Designing a minibinder against UPF0235 protein CMH81_03230

The target is UPF0235 protein CMH81_03230 from Nitrospirales, or possibly one domain of it: MGRPLVATSQNSTIVTVRVLPRSSHDKICGVVDGIIRLRVSAPPVDGKANARCITLLSKELGIPVSAVQIMRGERSRVKLLRIQGMSEHEIFTKLE

The starting binder has 64 residues in three helices: SKAEHLRELREKGEALLAKAKESDDEEQNLIELADIMIEADGVEDPALKALLIRIKKAIREMAQ

A model of the two together, with the target as the first chain:
């Protein structure tokens, strides 16, 4: 049990998302200064925008929606998310 | 006052940046720095904008 690699670490990555002004189409706009920029077809500060951000990232990264969790900024254009099962490098490479 | 609030927010952000350099709790550091970004969203203050650039850079470095 507990073979140390010092501890079995969870492969979970924290990322920052900036929700840009609303558009008619959900899309990833790239990564700038380590921040994921995206647009969703809901007001950025709306709870519906949160669900759309989660769905969009799930689709673009190829992971289940349950692997994407908003930790902070539910009512903000700036959101802090936890992504399970991917490293930062993998995430940013796919969203470039 | 608005000026006092902005100064307090800026001072808090500076303190959190300094704390992040010394603390090994990266997740907590990210959360605290992100809270400054969330609170400052949309604020037009040059000193705060300069601080936010440094916060974004710190978050990126910690997230690697």
């Amino acid at each position: 049990m507990g073979r140390p690699l010092v501890a079995t670490s969870q492969n979970s990555t924290i990322v920052t998302v900036r929700v840009l002004p609303r558009s008619s189409h959900d899309k990833i706009c790239g990564v700038v200064d380590g921040i994921i920029r995206l647009r969703v077809s809901a007001p950025p500060v709306d709870g519906k925008a949160n669900a759309r951000c989660i769905t969009l990232l799930s689709k673009e990264l190829g992971i289940p929606v349950s692997a994407v969790q908003i930790m902070r900024g539910e009512r903000s254009r700036v959101k802090l998310l936890r992504i399970q099962g991917m490293s930062e490098h993998e995430i940013f490479t796919k969203l470039e | 006052s608005k000026a006092e609030h902005l100064r307090e927010l800026r001072e808090k952000g500076e303190a959190l940046l300094a704390k992040a350099k010394e603390s090994d709790d990266e997740e907590q550091n990210l959360i605290e720095l992100a809270d400054i970004m969330i609170e400052a969203d949309g604020v037009e203050d040059p000193a705060l904008k300069a601080l936010l650039i440094r916060i974004k850079k710190a978050i990126r470095e910690m997230a690697q």

The site lies mostly on the target's strands, where I14, I35, V78 and L80 offer hydrophobic surface, accompanied by R18, R72 and the loop residue R77. Binder helix 2 lays L30, I31, A34, M37 and I38 against the site, while its D35 and the nearby D41 pair with those arginines. Helix 3 meets the target around D33, G34 and I35.

Every structure and effect here is computed, by predicting the complex and scoring its interface, and none is confirmed by experiment. Each candidate is built from, and compared with, the best design so far, called the reference.

1. The first mutation is E to V at position 22, in binder helix 1, where the glutamate has no stable contact with the target. The candidate scores level with the reference and is not kept. Valine finds no partner either, which probably explains the indifference.

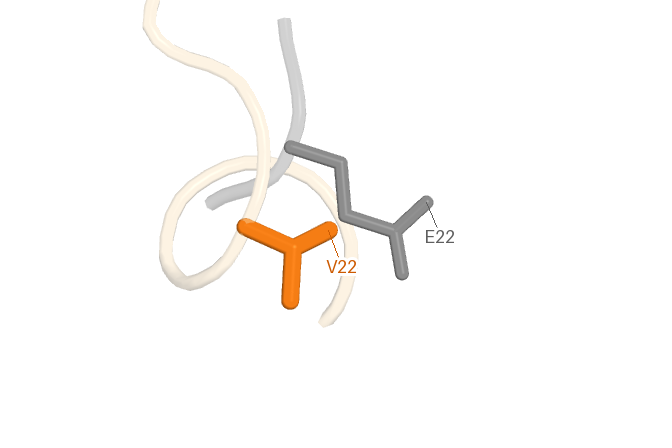
E to V at position 22, with no target residue near enough to draw; close-ups show old side chains in gray, new ones in orange and target residues in blue. Dashes in these pictures mark polar contacts in a single prediction; the discussion ignores those that don't recur across predictions.

2. Helix 2 takes D to I at position 35 and I to H at position 38. D35 forms a salt bridge with target R72, and I38 rests against target R72, G73 and V78. The pair is predicted to impair binding, and no reliable binding mode emerges. Losing the charge pair, putting a polar ring in a packing position, or both could be responsible.

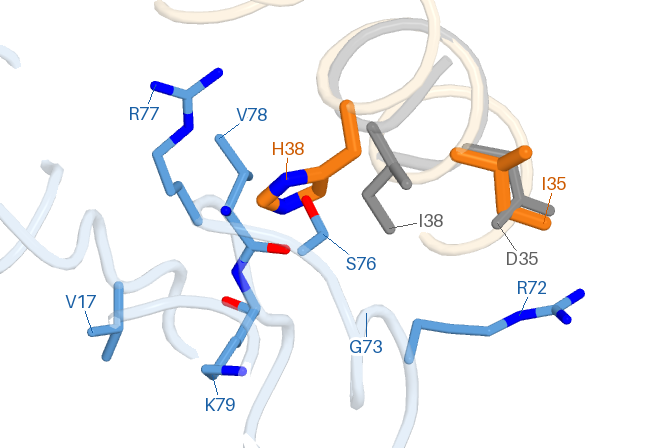
D to I at position 35 and I to H at position 38, overlaid on the reference pose near target R72, G73 and V78.

3. This candidate has only I to V at position 38, the residue lying against target R72, G73 and V78. Predicted affinity decreases, and the binder's placement becomes uncertain. Valine keeps the branching and hydrophobicity but is a carbon shorter, so the patch seems to need isoleucine's reach.

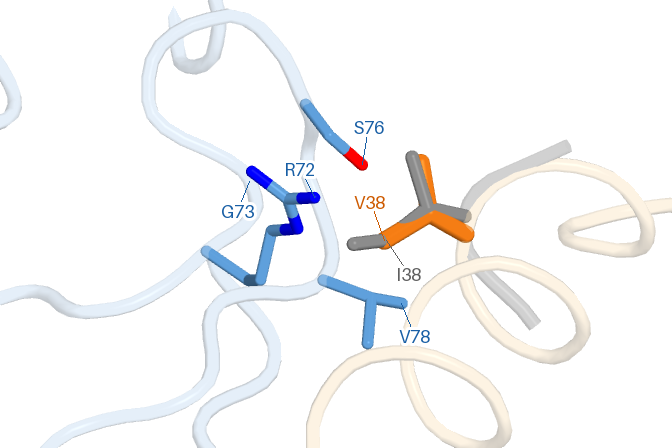
I to V at position 38, beside target R72, G73, S76 and V78.

4. In the loop after helix 2, G to D at position 42 replaces a residue with no consistent target contact. Predicted affinity is essentially unchanged, so glycine stays. D42 does form a salt bridge with target R77, but binder D41 already engages that arginine, and a second partner may add little.

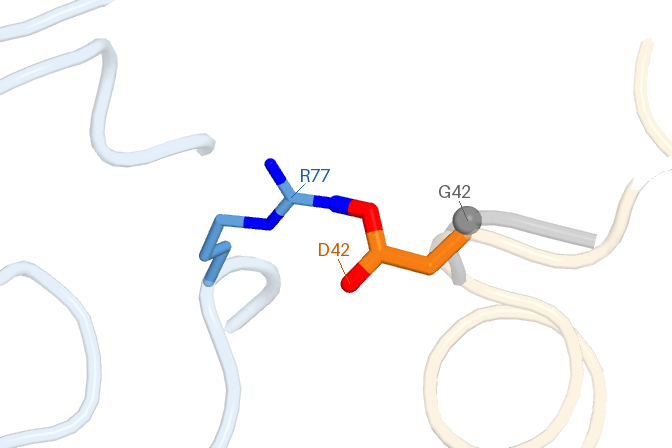
G to D at position 42, with target R77.

5. In helix 3, K to N at position 56 replaces a lysine that leans on target I35. The candidate scores far above the reference and takes its place. N56 hydrogen-bonds to target T16 and the backbone of target G34. The binder also shifts, bringing its A63 onto target I14, while E27 loses a salt bridge to target R82 and I31 leaves target M71. A short neutral amide, able to donate and accept hydrogen bonds, plausibly suits this spot better than a long cation.

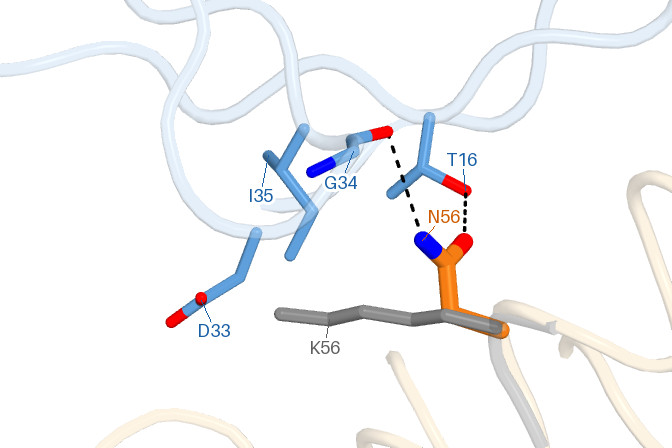
K to N at position 56, with the old binder overlaid on the new pose, near target T16, D33, G34 and I35.

6. Next come I to D at position 31 and N to S at position 56. I31 sits against target R72, and N56 bonds to target T16 and G34. The result is inferior by the score. D31 gains a salt bridge and a backbone hydrogen bond with target R72, and binder R60 picks up target G34 and F92. However, S56 only grazes its neighbours, and I38 loses target V78. Serine may be too short to stand in for asparagine, though neither mutation is tested alone.

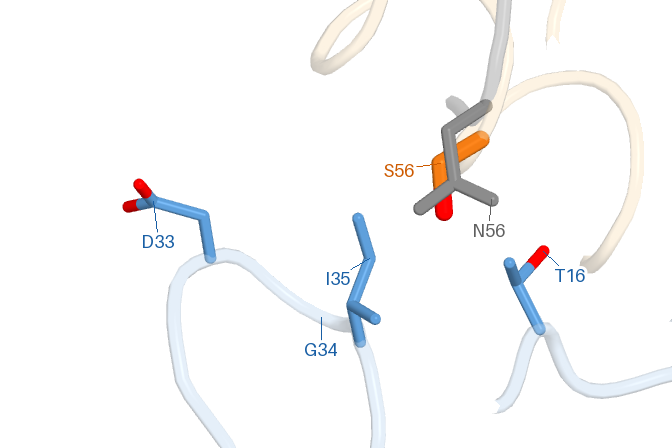
N to S at position 56, facing target T16, D33, G34 and I35.

7. This candidate combines M to R at position 37, I to W at position 38 and D to V at position 41. M37 lightly brushes target T16, I35 and V78; I38 covers target R72, G73 and V78; D41 pairs with target R18 and R77 and touches V78. Predicted affinity decreases sharply, with no dependable pose. Adding a cation and removing an acid near the target's arginines is probably unfavorable, and tryptophan may be too bulky.

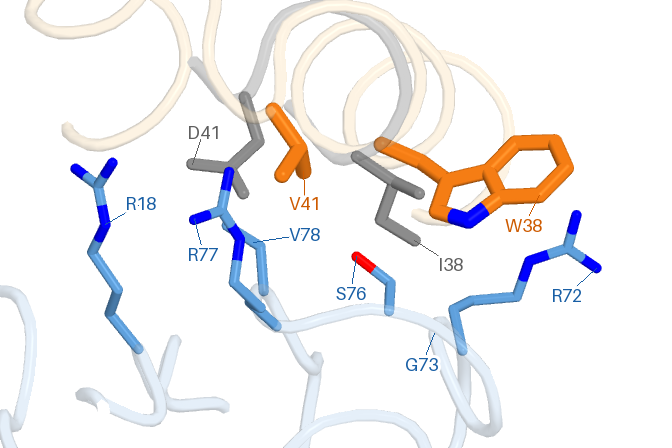
I to W at position 38 and D to V at position 41, overlaid on the reference pose near target R18, R72, R77 and V78.

8. The mutations are I to R at position 38, I to R at position 59 and R to Y at position 60. I38 holds the same patch, I59 skims target I14 and L80, and R60 forms a salt bridge with target E88. The candidate scores far below the reference and cannot be placed reliably. R38 could repel target R72, and tyrosine cannot replace the charge pair, but the individual costs are unknown.

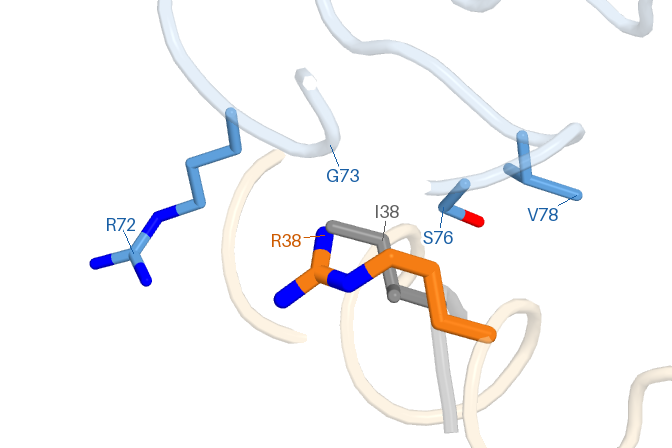
I to R at position 38, near target R72, G73, S76 and V78.

9. Here M to F at position 37 accompanies I to V at position 38. Both old residues border target V78, methionine loosely and isoleucine closely. The pair is predicted to impair binding severely, leaving the pose unresolved. V38 is unfavorable by itself in candidate 3, so it likely contributes; phenylalanine's share is unclear.

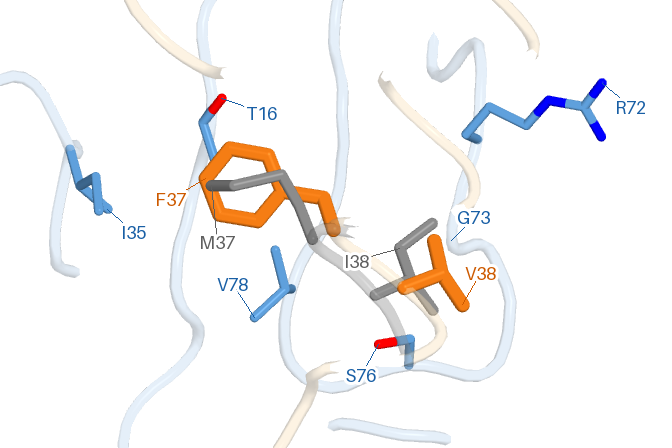
M to F at position 37 and I to V at position 38, with target T16, I35, R72 and V78.

10. N to D at position 56 alters the amide that bonds to target T16 and G34. This is far inferior by the score, and no trustworthy complex is modelled. Aspartate has nearly the same shape, but its charged side chain cannot donate a hydrogen bond to a backbone carbonyl. That, and possible repulsion from target D33, would explain the loss.

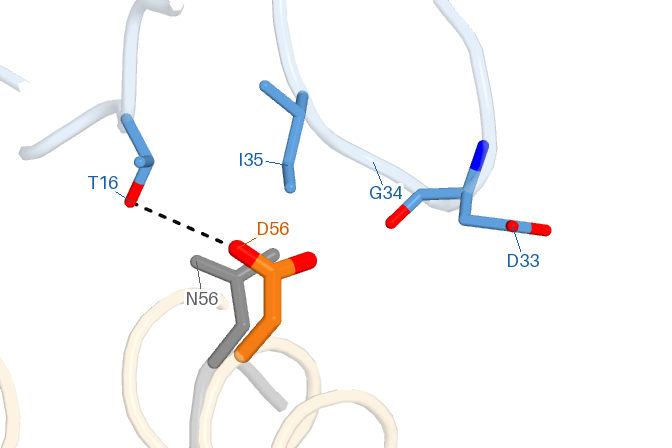
N to D at position 56, beside target T16, D33, G34 and I35.

11. This candidate carries D to E at position 35, M to W at position 37 and Q to N at position 64. D35 pairs with target R72, M37 makes only glancing contacts, and Q64 has no steady partner. It scores about even with the reference and is set aside. E35 keeps the salt bridge, W37 settles against target I35 and V78, and N64 stays free. The pose shifts: binder E27 regains target I14 and R82, and I31 regains target M71, but N56 loses its hydrogen bonds and D41 leaves target V78. Gains and losses appear to cancel.

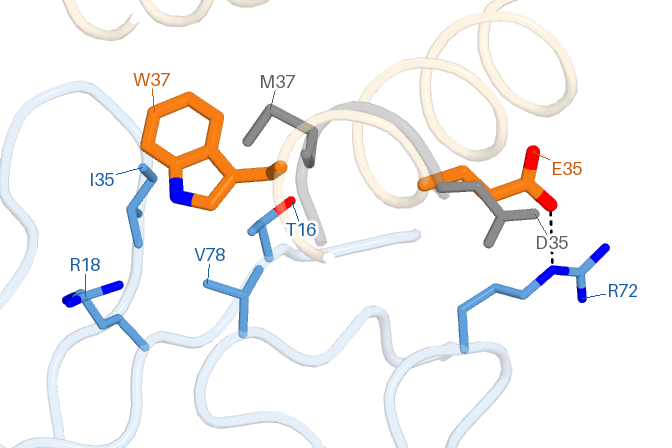
D to E at position 35 and M to W at position 37, with target T16, R18, I35, R72 and V78.

12. D to E at position 35 now comes with M to I at position 37, again changing the partner of target R72 and the loosely placed methionine. Predicted affinity decreases greatly. E35 hardly reaches target R72, I37 only brushes target T16 and V78, and N56 loses its bond to target G34. Since E35 is tolerated in candidate 11, suspicion falls on the β-branched isoleucine or on the combination.

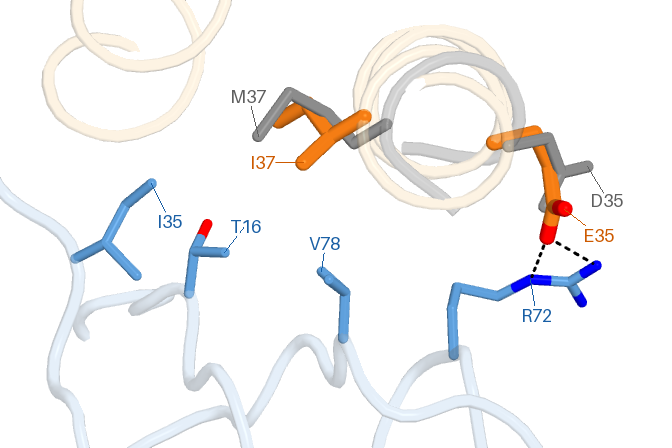
D to E at position 35 and M to I at position 37, with target T16, I35, R72 and V78.

13. E to V at position 22 is paired with M to I at position 62, in helix 3. Neither old residue contacts the target consistently. The pair is predicted to improve binding, and both join N56 in the reference. V22 remains unengaged and I62 just grazes target V6, while binder L30 gains target L5 and Q64 hydrogen-bonds to target E88. Given candidate 1, I62 is the likelier cause, perhaps by adjusting how the helices sit.

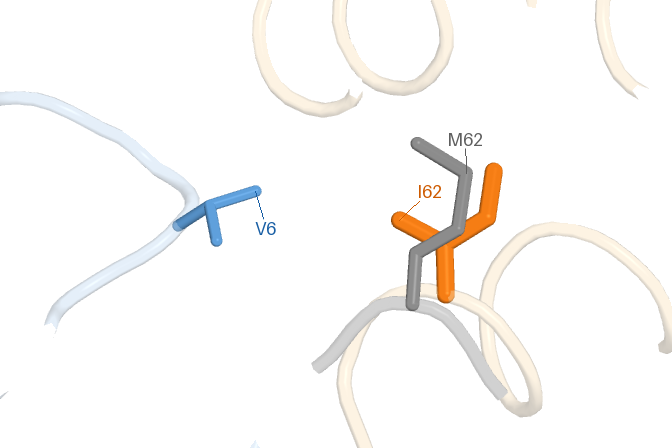
M to I at position 62, near target V6.

14. L to I at position 6 changes a helix 1 residue outside the interface. Predicted affinity holds steady, and leucine is retained. Isoleucine makes no lasting target contact either, so this conservative swap probably has little to act on.

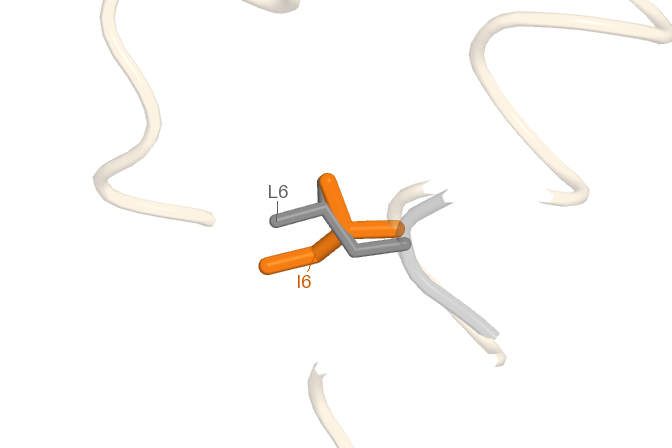
L to I at position 6, with no target residue close enough to show.

15. D to I at position 41 replaces the loop acid that lies against target R77 and V78 and forms a salt bridge with R77. The candidate scores far below the reference, with no well-defined pose. This single mutation isolates position 41 and suggests that hydrophobic contact cannot substitute for a carboxylate beside the target's arginines.

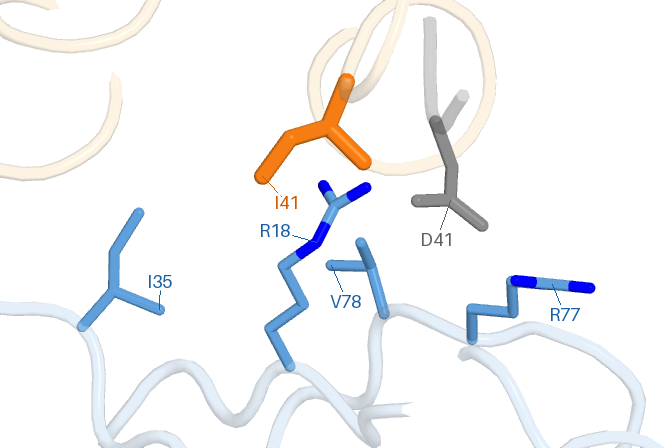
D to I at position 41, among target R18, I35, R77 and V78.

16. D to P at position 24 affects the loop before helix 2, where aspartate has no regular target partner. The score is about the same, and the reference stands. Proline also stays off the target, and the loop apparently tolerates its rigidity.

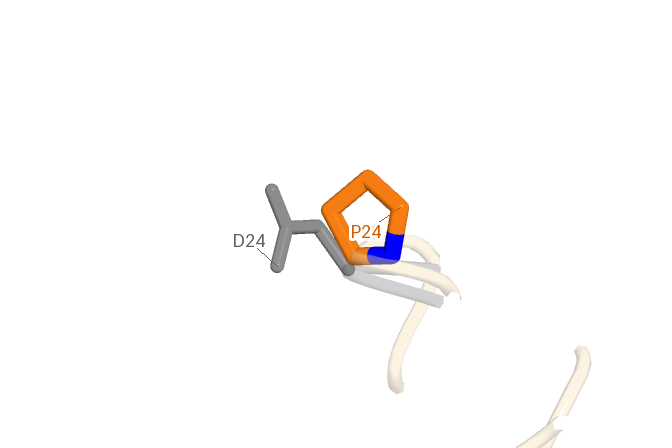
D to P at position 24, with no target residue within drawing range.

17. Early in helix 2, E to V at position 26 replaces a residue in faint contact with target V6. The candidate is neither superior nor inferior by the score and is not adopted. V26 fits more closely against target V6 and binder A34 gains target R72, but Q64 loses its bond to target E88, possibly offsetting the added packing.

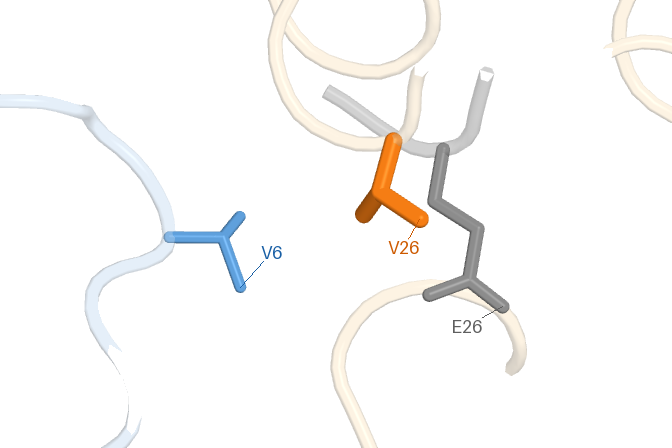
E to V at position 26, beside target V6.

18. Helix 2 receives E to Q at position 27, L to D at position 30 and I to L at position 31. E27 lies against target P4 and L5 and hydrogen-bonds to the backbone of target L5 and V6. L30 contacts target L5 and V6, and I31 contacts target R72. The set is predicted to impair binding heavily, and the pose is uncertain. A charge at hydrophobic position 30 is the most obvious suspect, although the other mutations may contribute.

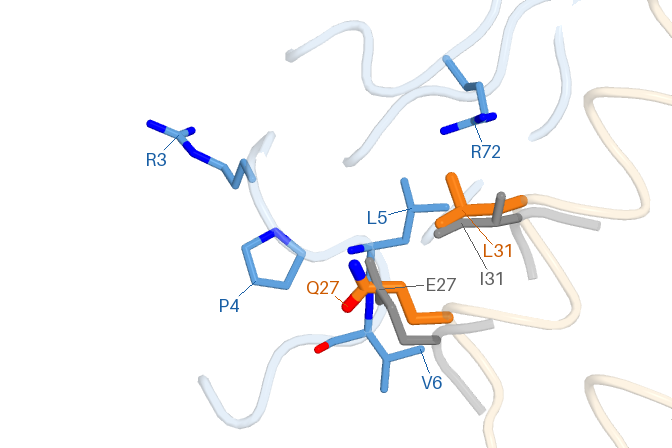
E to Q at position 27 and I to L at position 31, overlaid on the reference pose near target P4, L5, V6 and R72.

19. Helix 3 receives A to E at position 47, K to D at position 49 and A to G at position 63. Of the old residues, only A63 has a steady contact, with target I14. Predicted affinity increases, and all three are kept. G63 forms a backbone-to-backbone hydrogen bond with target I14, perhaps because losing the methyl group allows a closer approach. E47 and D49 have no stable partners, though their charge could complement the arginine-rich site, so the credit cannot be assigned.

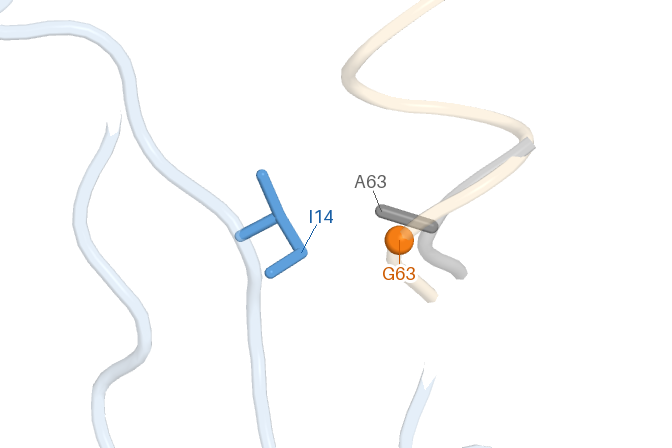
A to G at position 63, beside target I14.

The best design is candidate 19, which carries V22, E47, D49, N56, I62 and G63, scores far above the start and has a confidently predicted interface: SKAEHLRELREKGEALLAKAKVSDDEEQNLIELADIMIEADGVEDPELDALLIRINKAIREIGQ

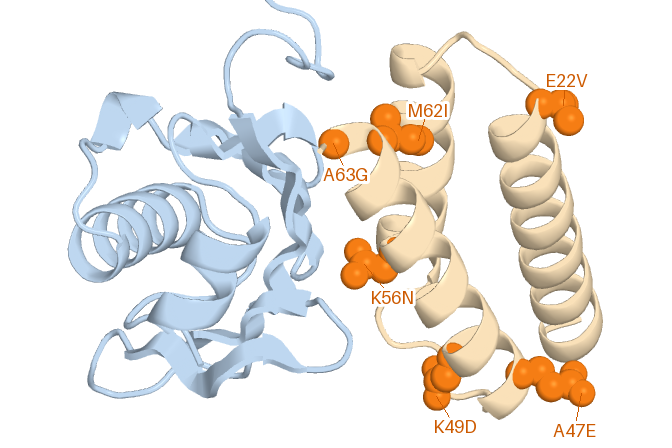
The final complex, with the target in pale blue, the binder in pale orange and side chains that differ from the start as orange spheres.

Against this target, the predictions favor a hydrophobic face on helix 2: L30 against target L5, V6, I14 and L80, I31 against target L5 and R72, A34 against target L80, and I38 against target R72, G73 and V78. They also favor acids alongside that face, with D35 pairing with target R72 and D41 with target R18 and R77.

On helix 3, the clearest preference is asparagine at position 56, hydrogen-bonded to target T16 and G34. Binder R60 and Q64 engage target E88, and the G63 backbone meets target I14, though these contacts are not tested separately.

The predictions argue most directly against shortening I38, making position 41 hydrophobic or putting aspartate at position 56. Evidence from combined mutations also discourages a charge at position 30, isoleucine at position 37, and polar or bulky residues at position 38. Extra contacts at the rim, as at positions 26 and 42, bring no predicted gain by themselves.